The starting design is a 124-residue nanobody with no reliably predicted position on its target, the archaeal DNA-directed RNA polymerase subunit Rpo6. The structures and binding effects described here are model predictions, and experiments might show something different.

Target sequence: MDFESREIAPQDSQVLIGPPTLTRFERARIIGSRSLQLSLGAPILVDSSKKFNDTISIAVEELNLKVLPISIRRILPNGLYQDIPIDWLK

Starting design: EVQLVESGGGVVQPGRSLRLSCAASGFTFSGSEMHWVRQAPGKGLEWIGYIDDLGDTDYNPSLKSLVTISRDDSTNTLYLQMNSLRAEDTAIYYCAKIGIYIYGRLQPGDEGYWGKGTLVTVSS

Backbone model:
């Protein structure tokens, strides 16, 4: 399906869609997605991975230390969206 | 099927208060983050605020003193209380579930939904 998405691109590190913090659902989705990547053999981005019991714990640590080079996309119902680097949120 | 139905809009005088309602069905409302957005005539959409599944809220800083969002999970209803309304608050108000992409992918259940909106006109 071809839909007309349009990015809202701020001039500065300004969050225009949603709160200036990472919501609980966004955090959970990031951790879940990263945990799956780790299960499939992605490189661990934090030290001392041997102290962790599972990929979820590793993903939590990676997110808390802000070593994940990711953005989230918040999409409004009219197709407008903003890609937000997670280091802008908190 | 997901439905969001806004109500409570109308013509109000400047300085008055108005409470909007949003009736939700077709998804687990009590486990969802819900948002209010608005669109003034000839303008883009403006995010007003959100309330999470625990009842915690956050707001657009420019509107924070004017609005309060609440929810009633027993009736699957989202509310927007607006105070000290001004002419610039004239807009169509939508309740919404915002879509979220992570790593460029939309997970099942993270789709965005919204209603048809309710018009609020602030005019003397």
């Amino acid at each position: 399906m071809d839909f007309e998405s349009r990015e809202i691109a701020p001039q500065d590190s300004q969050v225009l869609i949603g709160p200036p913090t990472l919501t609980r659902f966004e955090r959970a989705r990031i951790i879940g997605s990263r945990s799956l990547q780790l299960s499939l053999g992605a490189p661990i981005l934090v030290d001392s991975s041997k102290k962790f019991n599972d990929t979820i714990s590793i993903a939590v640590e990676e997110l808390n230390l802000k070593v994940l080079p990711i953005s989230i996309r918040r999409i409004l119902p009219n197709g407008l969206y903003q890609d937000i680097p997670i280091d802008w949120l908190k | 099927e997901v439905q969001l139905v806004e109500s409570g809009g109308g013509v109000v005088q400047p300085g008055r208060s108005l409470r909007l309602s949003c009736a939700a069905s077709g998804f687990t409302f009590s486990g969802s983050e819900m948002h209010w957005v608005r669109q003034a005539p000839g303008k883009g959409l403006e995010w007003i605020g959100y309330i999470d599944d625990l009842g915690d809220t956050d707001y657009n800083p420019s509107l924070k003193s004017l609005v309060t969002i609440s929810r009633d999970d027993s009736t699957n209803t989202l509310y927007l209380q607006m105070n000290s309304l001004r002419a610039e608050d004239t807009a169509i108000y939508y309740c919404a579930k915002i879509g979220i992409y992570i790593y460029g992918r939309l997970q099942p259940g993270d789709e965005g939904y919204w209603g048809k909106g309710t018009l609020v006109t602030v005019s003397s």

Numbering is sequential along each chain, not by an antibody scheme, and every substitution is in the binder.

Candidate 1, p.Gly112Pro in CDR3, is predicted to strengthen binding. The nanobody now takes up a defined position, with the new proline against Pro77 in a target loop. Proline supplies a nonpolar ring and restricts a backbone that glycine leaves flexible, and either property could account for the gain. This becomes the best design so far.

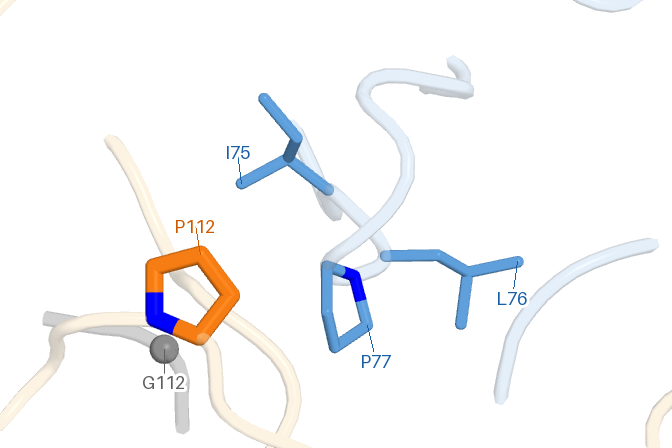
Close-up of p.Gly112Pro with target Ile75, Leu76 and Pro77, showing the old side chain in gray, the new one in orange and the target in blue. The close-ups each come from a single predicted structure, whose polar contacts are dashed; the description keeps to bonds found in a majority of the models.

Candidate 2, p.Gly99Tyr in CDR3, is predicted to be harmful and is dropped. Binder Gly99 makes a backbone-to-backbone hydrogen bond with Ile75 in a target strand, whereas the tyrosine variant has no dependable placement. Main chains that approach this closely may leave no room for an aromatic ring.

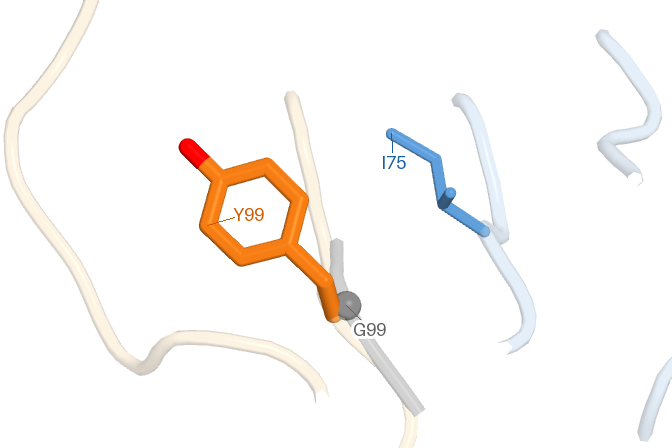
The p.Gly99Tyr substitution beside target Ile75.

With candidate 3, p.Asp53Glu/p.Tyr103Ser, predicted affinity decreases. In the best design so far, Asp53 of CDR2 forms a salt bridge with target Arg24 and touches target Phe25, while Tyr103 of CDR3 lies against target Ser33, Gln37 and Ile70. The variant's position is uncertain. Glutamate pushes the charge farther out and serine gives up a broad ring, so either could be responsible. Neither is kept.

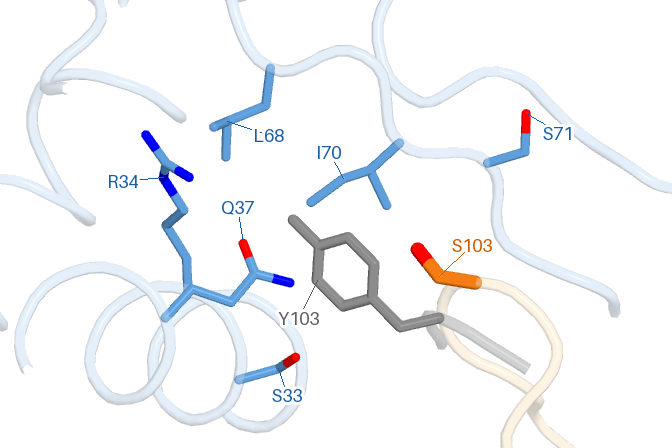
The p.Tyr103Ser substitution among target Ser33, Arg34, Gln37, Leu68, Ile70 and Ser71.

Candidate 4, p.Leu54Val in CDR2, is predicted to be harmless but brings no gain. The shorter valine rests on target Arg24 as leucine does, suggesting that either aliphatic side chain serves here. Elsewhere, binder Leu45 loses its contact with target Leu80. The best design so far retains leucine.

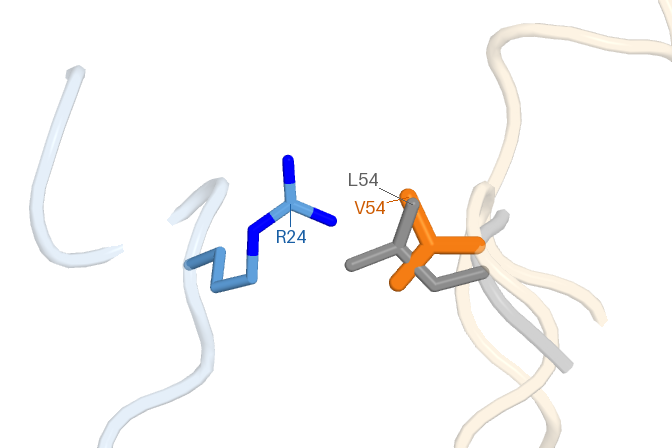
The p.Leu54Val substitution next to target Arg24.

Predicted affinity increases with candidate 5, p.Glu33Ile/p.Tyr113Ala. In CDR1, Glu33 hydrogen-bonds to target Thr23 and touches both it and target Phe25; isoleucine keeps only the Phe25 contact, a reasonable nonpolar pairing. In CDR3, residue 113 only grazes target Pro77 as either tyrosine or alanine. Binder Leu45 and Trp114 also part from target Leu80 and Met1, respectively. These contacts do not explain the gain or show which substitution supplies it, and both are carried forward.

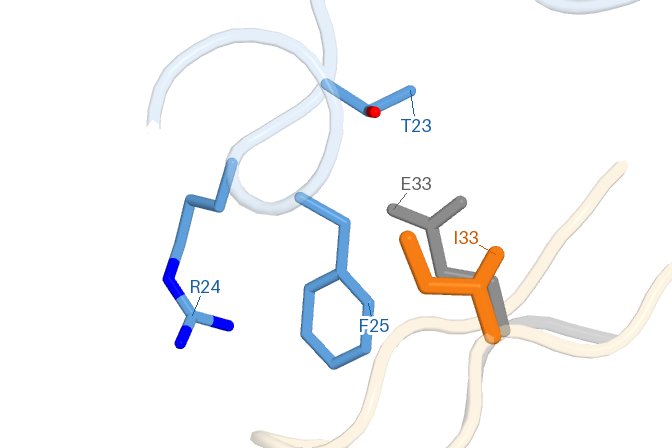
The p.Glu33Ile substitution with target Thr23, Arg24 and Phe25.

Candidate 6, p.Lys97Asp in CDR3, is predicted to weaken binding greatly. The lysine makes only glancing contact with target Pro77, yet with aspartate no reliable complex emerges. So faint a contact cannot explain the loss; the charge reversal or shorter side chain may instead disturb the shape of CDR3. Lysine stays.

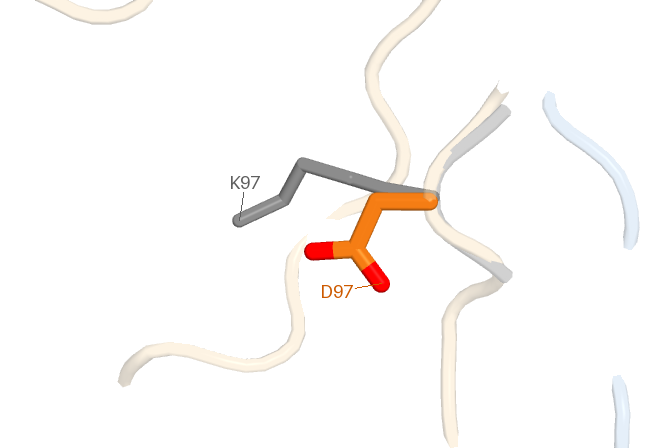
The p.Lys97Asp substitution, with no target residue near enough to draw.

Candidate 7, p.Ile33Glu/p.Tyr103Gly, is predicted to be harmful and is set aside. Binder Glu33 regains its hydrogen bond and contact with target Thr23, still touches target Phe25, and adds a hydrogen bond to that residue's backbone. Binder Gly103 holds none of the tyrosine's contacts with target Ser33, Gln37 and Ile70. Losing a ring that spans helix and loop residues is the likelier cause, although it is not tested alone.

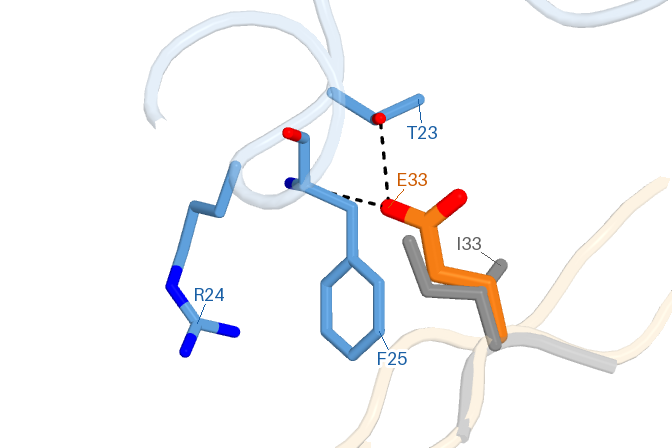
The p.Ile33Glu substitution with target Thr23, Arg24 and Phe25.

Predicted affinity is essentially unchanged in candidate 8, p.Ser32Met/p.Tyr50Leu. Residue 32 of CDR1 skims target Phe25 in either form. In CDR2, leucine preserves the tyrosine's contact with target Pro19 but no longer reaches target Thr23. That loss may be offset elsewhere, as binder Asp58 gains a hydrogen bond to target Thr21 and binder Pro112 meets target Leu76. Neither substitution is adopted.

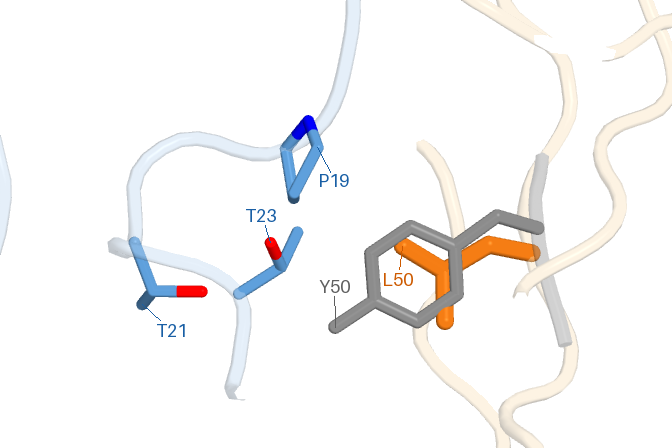
The p.Tyr50Leu substitution near target Pro19, Thr21 and Thr23.

In candidate 9, p.Gly99Leu, predicted affinity decreases sharply. The arrangement in which the glycine's backbone bonds to target Ile75 gives way to an uncertain placement. Leucine is not aromatic, so the difficulty it shares with tyrosine is probably bulk, or a backbone shape that favors glycine. Glycine is retained.

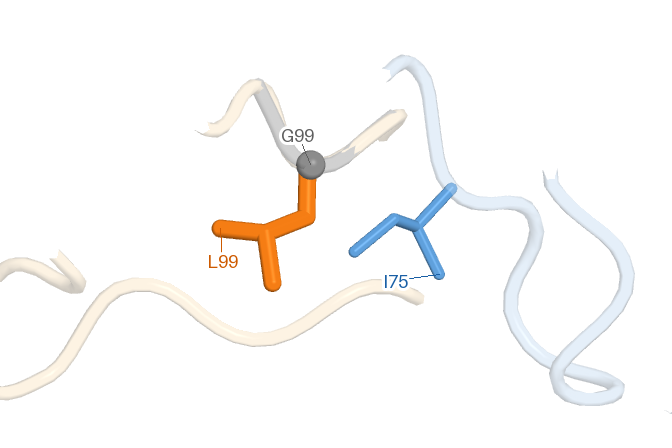
The p.Gly99Leu substitution beside target Ile75.

Candidate 10, p.Asp52Tyr in CDR2, is predicted to be very harmful and is discarded. The aspartate forms a salt bridge with Arg24 on a target helix, and the tyrosine variant cannot be placed reliably. A large neutral ring cannot replace that charge pairing and may also crowd the site.

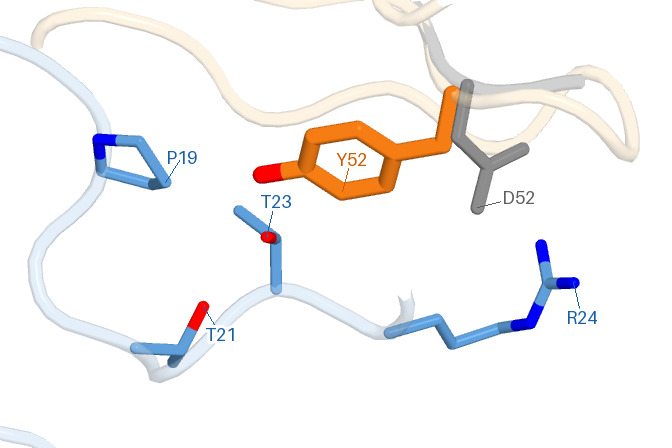
The p.Asp52Tyr variant laid onto the earlier design's pose, with target Pro19, Thr21, Thr23 and Arg24.

Candidate 11, p.Asp53Glu/p.Ile98Trp, is predicted to weaken binding. Beforehand, binder Asp53 pairs with target Arg24 and touches target Phe25, while Ile98 of CDR3 nestles among target Ile17, Arg74 and Leu76. Afterward, the complex is poorly defined. Tryptophan may be too large for the isoleucine's space, but the longer acid could also contribute. Both are left behind.

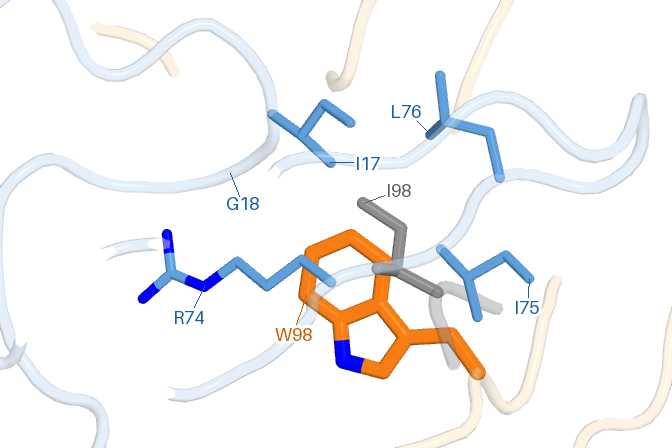
The p.Ile98Trp substitution among target Ile17, Gly18, Arg74, Ile75 and Leu76.

Predicted affinity decreases for candidate 12, p.Tyr103Asn/p.Pro112Glu. It removes the tyrosine ring lying on target Ser33, Gln37 and Ile70 along with the proline ring lying on target Ile75 and Pro77, and no clear binding position remains. The polar replacements probably cover these surfaces less well, though their effects cannot be separated. The best design so far stands.

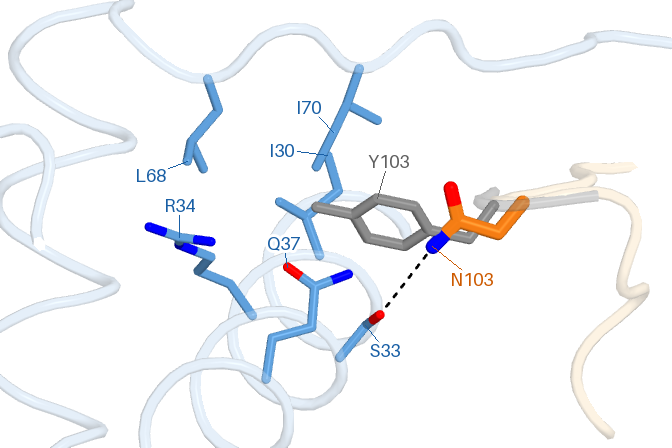
The p.Tyr103Asn substitution with target Ile30, Ser33, Arg34, Gln37, Leu68 and Ile70.

Candidate 13, p.Gly99Tyr/p.Tyr101Trp, is predicted to be strongly harmful and is not kept. Binder Gly99 and Tyr101 form backbone hydrogen bonds with target Ile75 and Arg73, respectively, much as neighboring strands do in a sheet, and Tyr101 also leans on both. With the two positions enlarged, the nanobody has no settled placement. Tyrosine at 99 is unfavorable by itself, so this says little about the tryptophan.

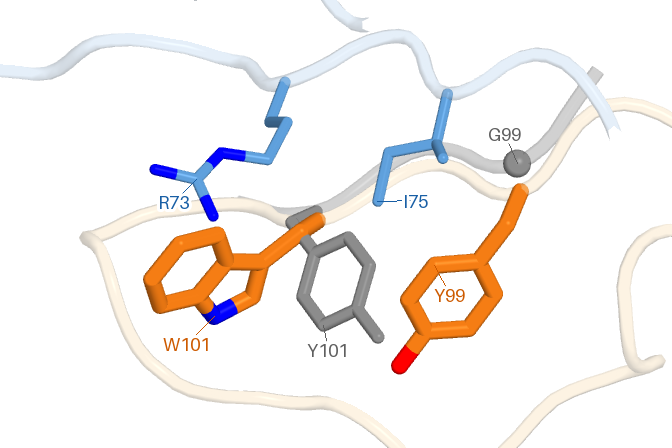
The p.Gly99Tyr/p.Tyr101Trp substitutions alongside target Arg73 and Ile75.

Candidate 14 applies p.Gly99Tyr alone, now to the design from candidate 5, and predicted affinity decreases steeply. The backbone pairing with target Ile75 is again replaced by an unreliable complex. A large loss therefore does not require tryptophan at 101, consistent with a tight fit at 99. Glycine remains.

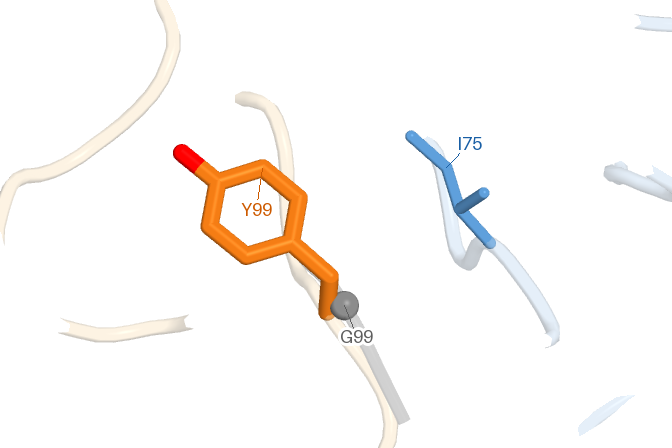
Close-up of p.Gly99Tyr and target Ile75.

Candidate 15, p.Lys97His, is predicted to weaken binding and is dropped. Histidine brushes target Pro77 just as lysine does, so the contacts offer no explanation. Mostly neutral histidine costs less than negative aspartate, which may indicate a preference for positive charge at this position.

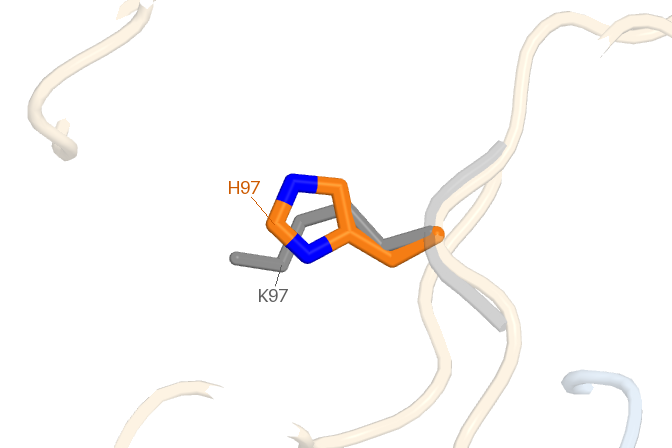
The p.Lys97His substitution, with no target residue close enough to show.

Candidate 16, p.Asp110Tyr in CDR3, is predicted to be helpful. The aspartate's salt bridge with target Arg29 is exchanged for tyrosine contact with target Phe25. Binder Gln107 picks up a hydrogen bond to that arginine, while binder Ile102 loses contact with target Ile72. Covering an aromatic side chain on the target helix plausibly outweighs the salt bridge, especially as the arginine still has a polar partner. The substitution joins the best design so far.

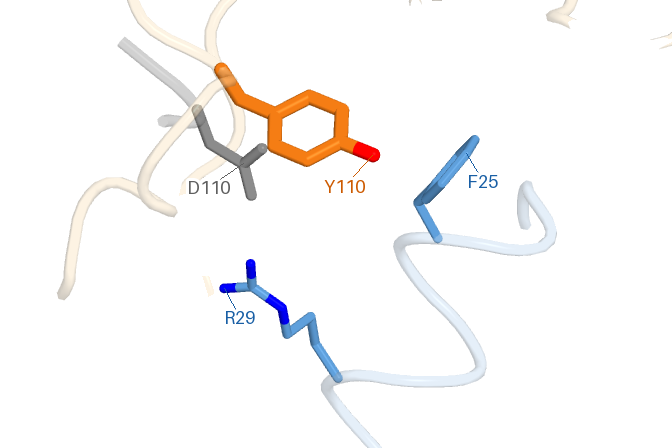
The p.Asp110Tyr substitution with target Phe25 and Arg29.

With candidate 17, p.Ile33Glu/p.Tyr101Val, predicted affinity increases. Binder residue 33 goes from resting on target Phe25 to only light contact with it and target Thr23. Binder Val101 keeps the backbone hydrogen bond and contact with target Arg73 but gives up target Ile75, and binder Ala96 now meets target Pro77. Valine favors an extended backbone and may suit the strand pairing, although neither substitution is isolated. Both are carried forward.

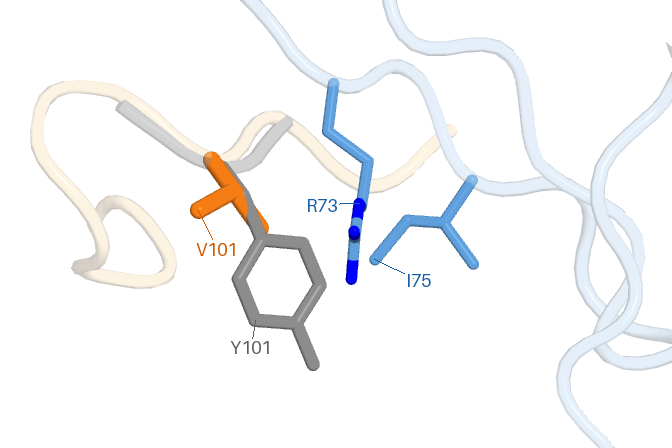
The p.Tyr101Val substitution alongside target Arg73 and Ile75.

Candidate 18, p.Asp52His, is predicted to be harmful and is not adopted. The salt bridge with target Arg24 disappears, histidine finds no lasting partner, and binder Leu54 also comes away from the arginine. Together with the tyrosine result, this suggests that position 52 needs a small, negatively charged side chain.

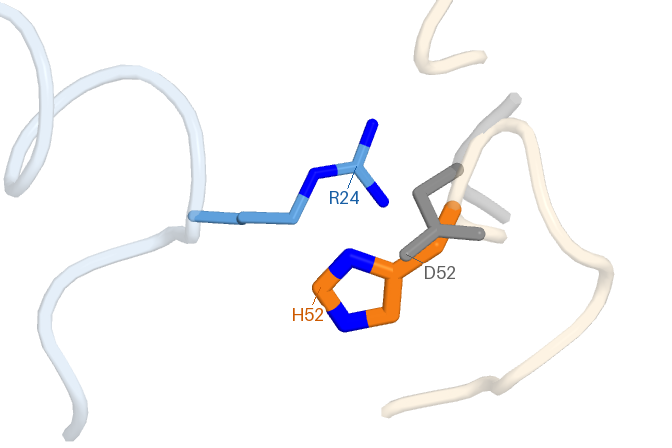
The p.Asp52His substitution next to target Arg24.

The best design overall is candidate 17, which differs from the start by p.Tyr101Val/p.Asp110Tyr/p.Gly112Pro/p.Tyr113Ala, position 33 having returned to glutamate. It ranks far above the start in predicted binding, and its interface is modelled with moderate confidence.

Final design: EVQLVESGGGVVQPGRSLRLSCAASGFTFSGSEMHWVRQAPGKGLEWIGYIDDLGDTDYNPSLKSLVTISRDDSTNTLYLQMNSLRAEDTAIYYCAKIGIVIYGRLQPGYEPAWGKGTLVTVSS

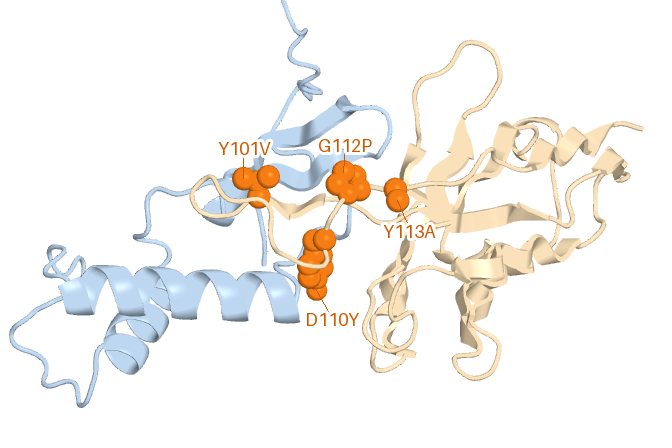
The whole final complex, with the target in pale blue, the binder in pale orange and side chains that differ from the start as orange spheres.

Against this target, the predictions favor a CDR3 that runs along the strand containing Arg73 and Ile75, bonded through the backbones of binder residues 99 and 101. Glycine is preferred at 99, while 101 keeps its bond as either tyrosine or valine. Around them, the best design places Ile98 against target Ile17, Arg74 and Leu76, Ile100 and Ile102 against the target helix near Glu26, and Tyr103 across target Ser33, Gln37 and Ile70. The clearest individual gains come from proline at 112, facing target Pro77, and tyrosine at 110, facing target Phe25.

In CDR2, the predictions favor short acids facing target Arg24, with direct evidence for Asp52 and only paired substitutions supporting Asp53. The binder's framework adds nonpolar contact, with Trp47 on target Gly18 and Pro19, and Leu45 and Trp114 along target Leu76 to Asn78. Binder positions 32, 50 and 54 appear tolerant of the changes tried, and the separate effects of 33 and 113 are unresolved. The predictions argue against bulk at 99, against replacing Asp52 with a ring, and against exchanging Lys97 for aspartate or histidine despite its marginal contact. With less certainty, they also disfavor enlarging Ile98 or shrinking Tyr103.